A glutamate on a loop of the target, an NTF2 fold immunity protein domain-containing protein, marked the binding site, placing a negative charge beside a patch of hydrophobic side chains. The binder was a nanobody, and residues are numbered sequentially along each chain. All structures and binding outcomes described here were computed, and none was measured.

Target sequence: MNERESPIQPMEPFDAQAFTLQFATLMNEWEAAFCAAWRAHGETYIHGAEEAIMAQYREKHEAIQRRYREQYREIFVRYCTDKVRKYGGPDGPMSAGMPTQYDGLNAETPCLCVQKNKNRIEVTWDIKTAILPRKIMFIILRRQQQWRIDSYKYQFTNETTWNNGIL

Starting nanobody sequence: EVQLVESGGGLVQAGGSLRLSCAASGFTFSGSVMGWYRQAPGKQRVVVASITNRGTGFYANSVKGRFTISRDNAKNTVYLQMNSLKPEDTAVYYCARGYSFFFRGDDSWGQGTQVTVSS

In the starting model, this glutamate, Glu159, was hydrogen-bonded by Thr52 and Thr56 of the binder's CDR2 and formed a salt bridge with Arg54 between them. Binder residues Val33, Val47, Ser50 and Phe58 covered the target's hydrophobic patch of Ile131, Leu132, Pro133 and Phe156. Each trial was made from, and compared with, the best design so far, called the parent sequence.

Trial 1, Asp106Leu in CDR3, was predicted to stabilize the complex. The aspartate had only grazed target Trp38, whereas leucine packed against it, and a nonpolar side chain probably suited the indole ring better than a carboxylate did. The mutation was kept.

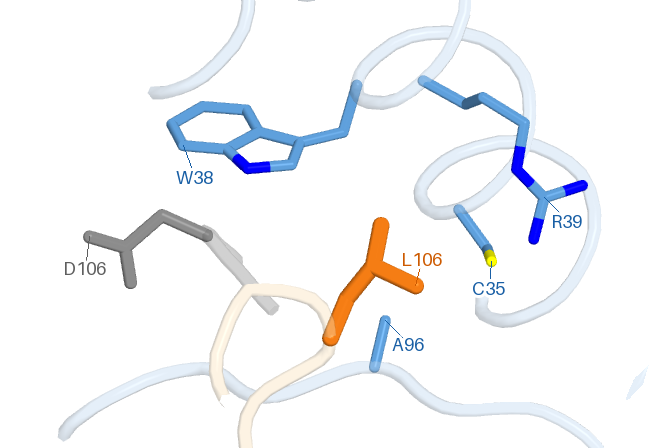
Asp106Leu near target Trp38, Arg39 and Ala96, with the old binder overlaid on the new pose, the old side chain gray, the new one orange and target residues blue. In every panel, a dashed line is a polar contact in that particular model; a bond that most other predictions lack is treated as absent in the text.

In trial 2, Gly98Ser/Ser100Pro in CDR3, predicted affinity rose. Neither original residue had held a steady contact. Pro100 now rested on target Tyr154, Ser98 brushed target Met98, Pro99 and Leu132, and binder Tyr37 and Tyr99 gained packing against target Met98 and Arg134, respectively. Both mutations restrict the backbone and may have steadied the loop. They were carried forward together, their separate effects unknown.

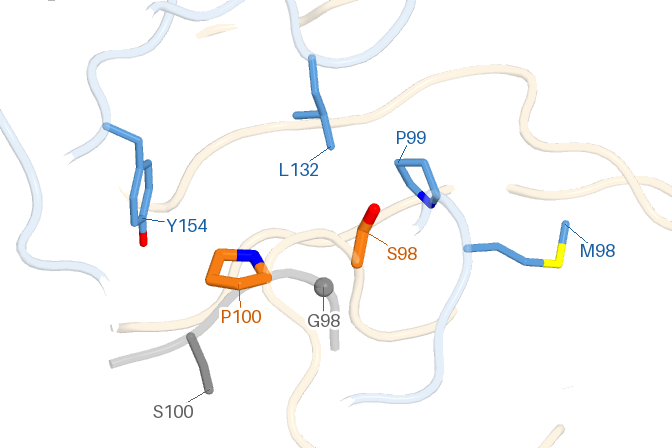
Gly98Ser/Ser100Pro with target Met98, Pro99, Leu132 and Tyr154.

Trial 3, Pro100Glu/Phe102Arg, came out behind in the prediction. Glu100 no longer met target Tyr154, and Arg102 merely skimmed target Ser95, where phenylalanine had packed against both Ser95 and Ile166. Charged side chains may have fitted this stretch of CDR3 poorly, although neither could be blamed alone. The parent sequence was retained.

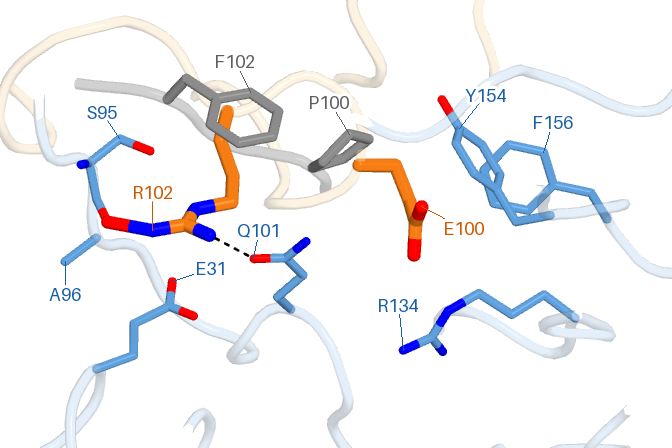
Pro100Glu/Phe102Arg with target Ser95, Gln101, Arg134 and Tyr154.

Tyr59Leu/Phe102Asn, in trial 4, was predicted to be neutral and was not adopted. In CDR2, either residue at position 59 made only glancing contact with target Ala130 and Ile131. Asn102 kept just a light touch on target Ile166, and binder Pro100 came away from target Tyr154. The contacts did not explain why the lost packing carried no apparent cost.

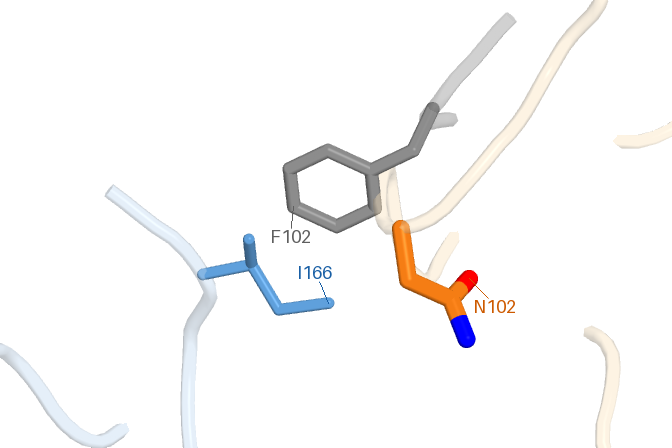
Phe102Asn beside target Ile166, with the old binder overlaid on the new pose.

Trial 5, Thr52Tyr/Phe102Ser, was predicted to destabilize the complex severely and was discarded. The variant could not be placed reliably on the target. Thr52 had fitted against target Phe156 and Glu159 while hydrogen-bonding the latter, and tyrosine was plausibly too large for that space. Removing the binder's Phe102 ring from target Ser95 and Ile166 may also have contributed.

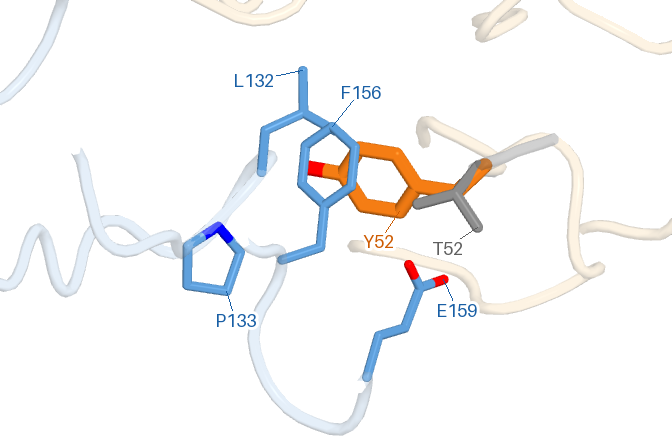
Thr52Tyr overlaid on the earlier design's pose, with target Leu132, Pro133, Phe156 and Glu159.

Trial 6, Phe102Tyr/Gly105Pro in CDR3, was expected to enhance affinity. Tyr102 stayed on target Ile166 and exchanged Ser95 for the target loop residues Tyr87, Gly88 and Pro93. Pro105 lightly touched target Ser95, whereas glycine had had no steady partner in the parent sequence. Binder Arg104 also gained a salt bridge to target Glu31 and a backbone hydrogen bond to Ser95. Broader aromatic packing, a stiffer loop or both could account for the result, and the pair was kept.

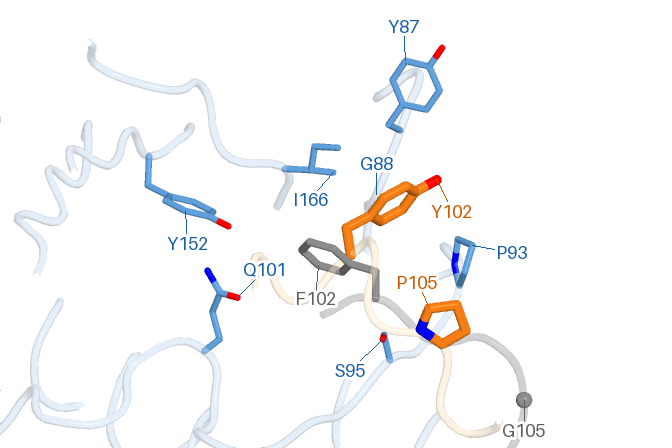
Phe102Tyr/Gly105Pro with target Tyr87, Gly88, Pro93, Ser95 and Ile166.

With Ser50His/Thr56Val in CDR2, trial 7, predicted affinity fell sharply. His50 retained serine's contact with target Leu132, reached Pro99 and hydrogen-bonded the Ile131 backbone. Val56 still lay against target Glu159 but lacked the hydroxyl that had bonded to it. In CDR3, Phe101 gained target Thr100, while Tyr99 left target Phe156 and Arg104 lost its bonds to target Glu31 and Ser95. The losses apparently outweighed the gains, and neither mutation was kept.

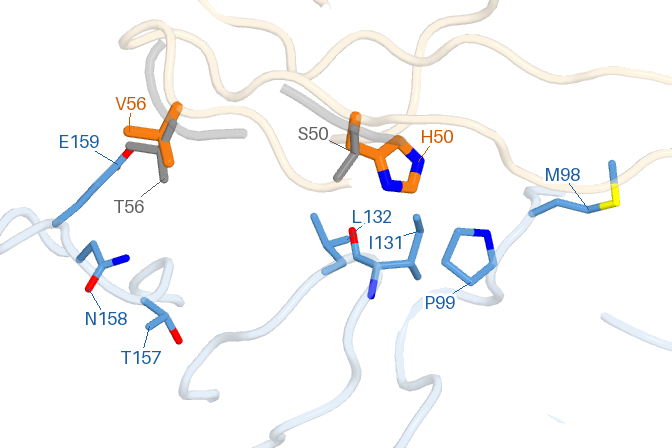
Ser50His/Thr56Val with target Pro99, Ile131, Leu132 and Glu159.

Trial 8, Tyr99Met in CDR3, came out level in the prediction. Tyrosine had hydrogen-bonded target Gln101 and Arg134 and packed against them as well as Leu132, Tyr154 and Phe156. Methionine retained only Leu132 and Phe156, and binder Tyr102 slipped off target Pro93. This tolerance suggested that reaching the hydrophobic patch mattered more here than the polar bonds did. The parent sequence kept its tyrosine.

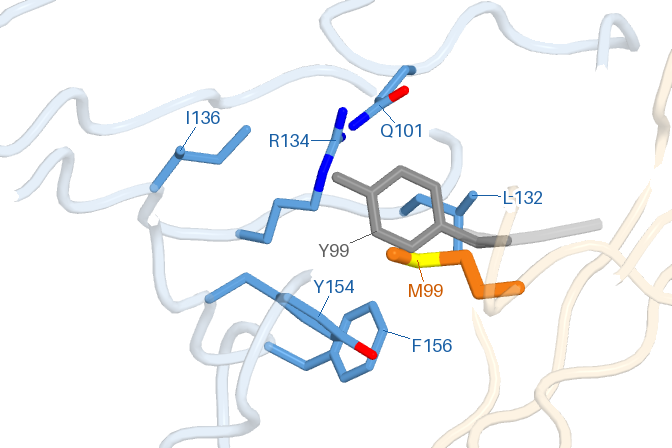
Tyr99Met with target Gln101, Leu132, Arg134, Tyr154 and Phe156.

Trial 9, Asn53Ser/Phe101Val, was predicted to be beneficial. Position 53 in CDR2 made no steady contact before or after. In CDR3, Val101 gave up target Trp30, added Glu31 and Ala96, and preserved packing on Ser95 and Gln101 along with the backbone hydrogen bond to Gln101. The backbone of binder Tyr102 now bonded to target Ser95, while binder Arg104 traded its bonds to target Glu31 and Ser95 for one to the Met98 backbone. The smaller valine may have let CDR3 settle closer, though an indirect effect of Ser53 was not excluded. Both entered the parent sequence.

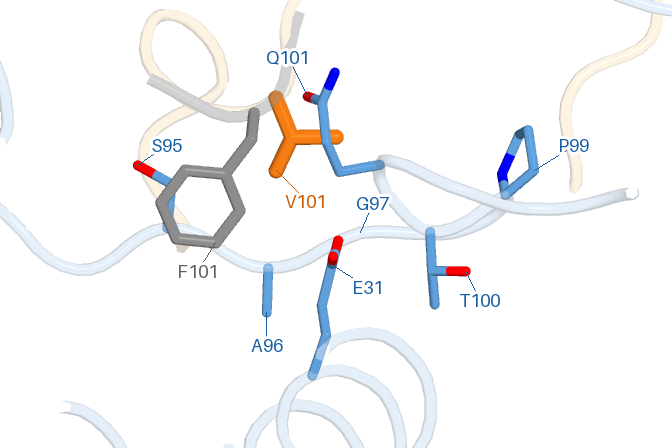
Phe101Val with target Glu31, Ser95, Ala96 and Gln101.

Phe58Trp in CDR2, trial 10, was expected to reduce affinity greatly and was dropped. Tryptophan kept target Pro133 and Thr157 but met Leu132 in place of Phe156. In CDR3, Tyr99 lost a hydrogen bond to target Gln101, and Val101 left target Glu31 and Ala96, although Arg104 recovered its bonds to target Glu31 and Ser95. These distant changes suggested that the larger ring altered how the whole binder sat.

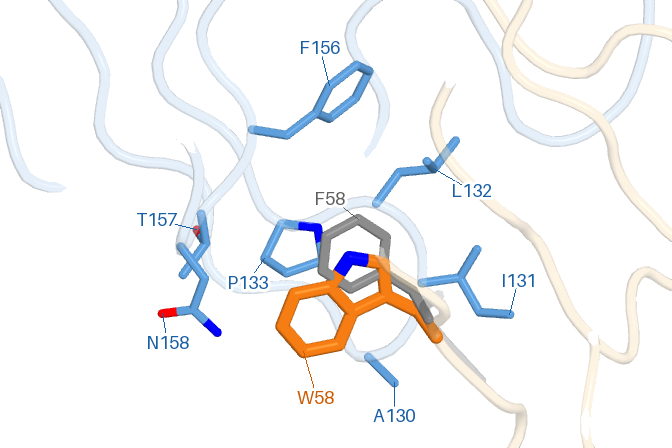
Phe58Trp with target Leu132, Pro133, Phe156 and Thr157.

Trial 11, Thr52Phe, came out far behind in the prediction, yielded no dependable binding mode and was rejected. Phenylalanine could not supply threonine's hydrogen bond to target Glu159 and probably crowded target Phe156. This agreed with trial 5 and showed that a ring at binder position 52 was sufficient for a large predicted loss.

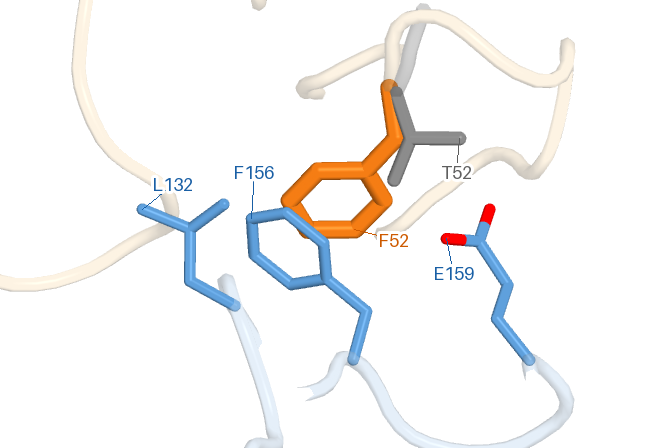
Thr52Phe overlaid on the earlier design's pose, with target Leu132, Phe156 and Glu159.

In trial 12, Leu106Trp was predicted to be deleterious. Leucine had by then nestled among target Phe34, Trp38 and Ala96, of which tryptophan retained only Ala96. Binder Tyr99 also lost a hydrogen bond to target Gln101, and binder Val101 withdrew from target Glu31 and Ser95. The site appeared to suit a hydrophobic side chain of moderate size, and leucine stayed.

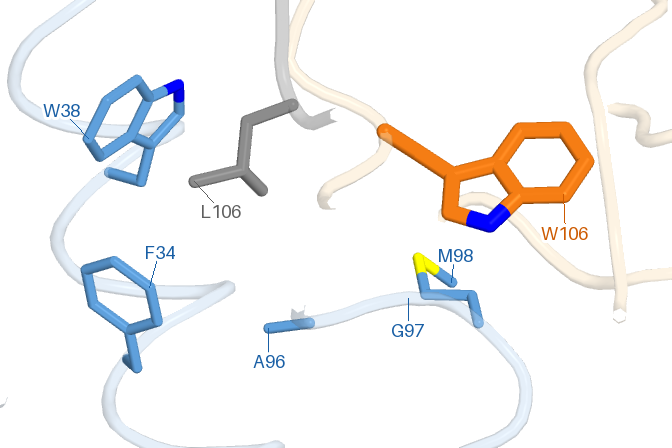
Leu106Trp with target Phe34, Trp38 and Ala96.

Trial 13 introduced Tyr99Val/Tyr102Phe, and predicted affinity fell steeply. Neither new residue held a steady contact, and binder Val101 lost its packing on target Glu31, Ser95 and Ala96. Unlike methionine, valine at position 99 was probably too short to reach target Leu132 and Phe156, but its effect could not be separated from that of Tyr102Phe. Both tyrosines were retained.

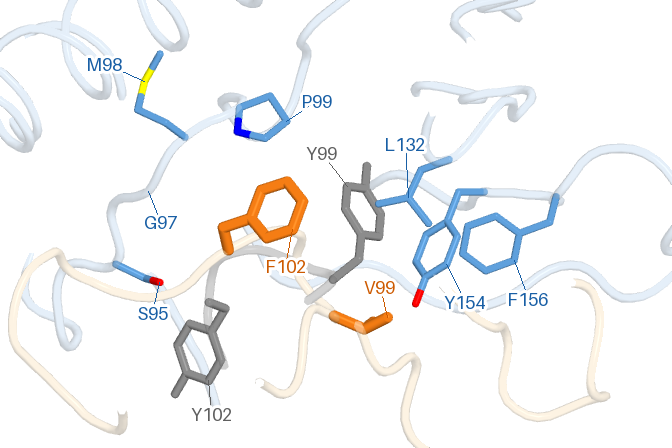
Tyr99Val/Tyr102Phe with target Ser95, Leu132, Tyr154 and Phe156.

Thr56Val/Tyr102Phe, in trial 14, was predicted to be strongly deleterious and was set aside. The modelled placement was too uncertain to assign contacts. Each mutation removed a hydroxyl, one that had bonded target Glu159 and one from the ring lying against target Tyr87, Pro93 and Ile166. Together with trial 7, this pointed to a role for the binder's Thr56 hydroxyl, though neither trial isolated it.

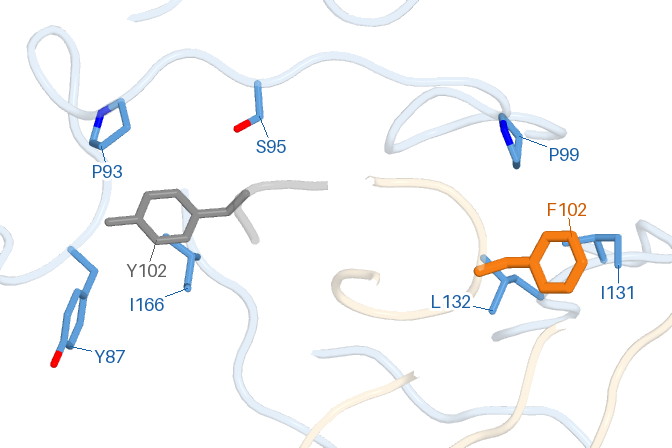
Tyr102Phe overlaid on the earlier design's pose, with target Tyr87, Pro93, Ser95 and Ile166.

Trial 15, Arg54Leu/Tyr102Phe, was expected to reduce affinity and was not kept. Leu54 still touched target Glu159, but without arginine's salt bridge, its packing on Thr161 or its hydrogen bond to Asn163. Phe102 held only target Ile166. Binder Tyr99 lost hydrogen bonds to target Gln101 and Arg134, and binder Val101 left target Glu31, while binder Pro100 regained target Tyr154. Because the setback was smaller than in trials 13 and 14, which shared Tyr102Phe, the valines in those trials probably added costs of their own.

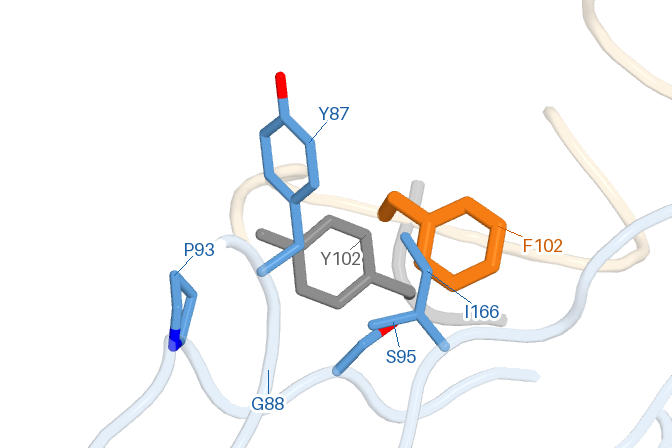
Tyr102Phe with target Tyr87, Gly88, Pro93, Ser95 and Ile166.

In trial 16, Arg54Glu/Val101Pro was predicted to destabilize the complex substantially. Glu54 hydrogen-bonded target Thr161 but brought a negative charge close to target Glu159. Pro101, which has no amide hydrogen, lost the backbone bond to target Gln101 and exchanged valine's packing partners for target Tyr154. Binder Tyr99 also lost a bond to Gln101, and the backbone bond to target Ser95 passed from binder Tyr102 to Arg104. Charge repulsion and a distorted CDR3 were both plausible causes, and the parent sequence stood.

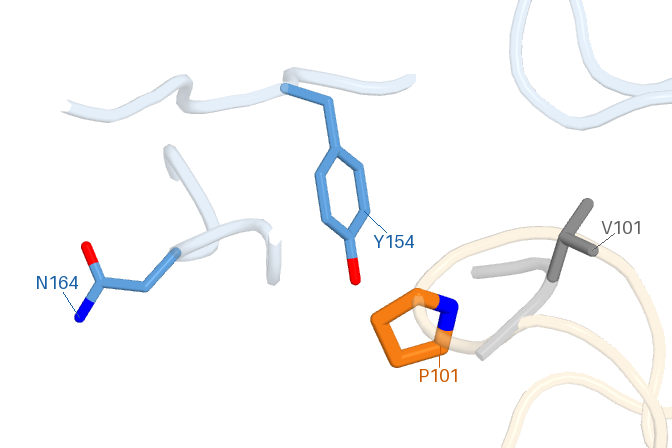
Val101Pro near target Tyr154 and Asn164, with the old binder overlaid on the new pose.

The best design overall was that of trial 9, carrying Asn53Ser/Gly98Ser/Ser100Pro/Phe101Val/Phe102Tyr/Gly105Pro/Asp106Leu. It came out far ahead of the starting nanobody in the prediction, with a confidently modelled interface.

Final sequence: EVQLVESGGGLVQAGGSLRLSCAASGFTFSGSVMGWYRQAPGKQRVVVASITSRGTGFYANSVKGRFTISRDNAKNTVYLQMNSLKPEDTAVYYCARSYPVYFRPLDSWGQGTQVTVSS

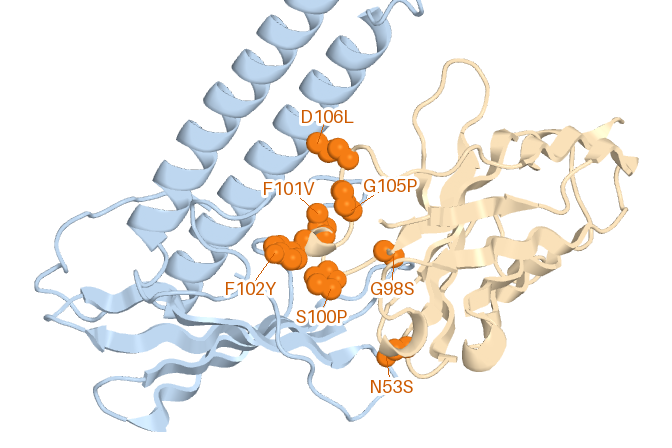
The whole final complex, with the target pale blue, the binder pale orange and side chains that differ from the start shown as orange spheres.

Taken together, the predictions favored a binder that surrounded target Glu159 with small hydroxyl-bearing side chains at positions 52 and 56 and a positive one at 54, while phenylalanine at 58 covered target Pro133 and Phe156. In CDR3, they favored a residue at 99 long enough to reach target Leu132 and Phe156, such as tyrosine or methionine, and leucine at 106 against target Phe34 and Trp38. On the evidence of paired mutations, they also favored valine at 101 with its backbone bonded to target Gln101, tyrosine at 102 against target Tyr87, Pro93 and Ile166, and prolines at 100 and 105. They disfavored aromatic rings at binder position 52 and tryptophan at 58 or 106. Less certainly, since each was tested with a second mutation, they argued against histidine at 50, leucine or an acid at 54, valine at 56 or 99, charges at 100 and 102, and proline at 101.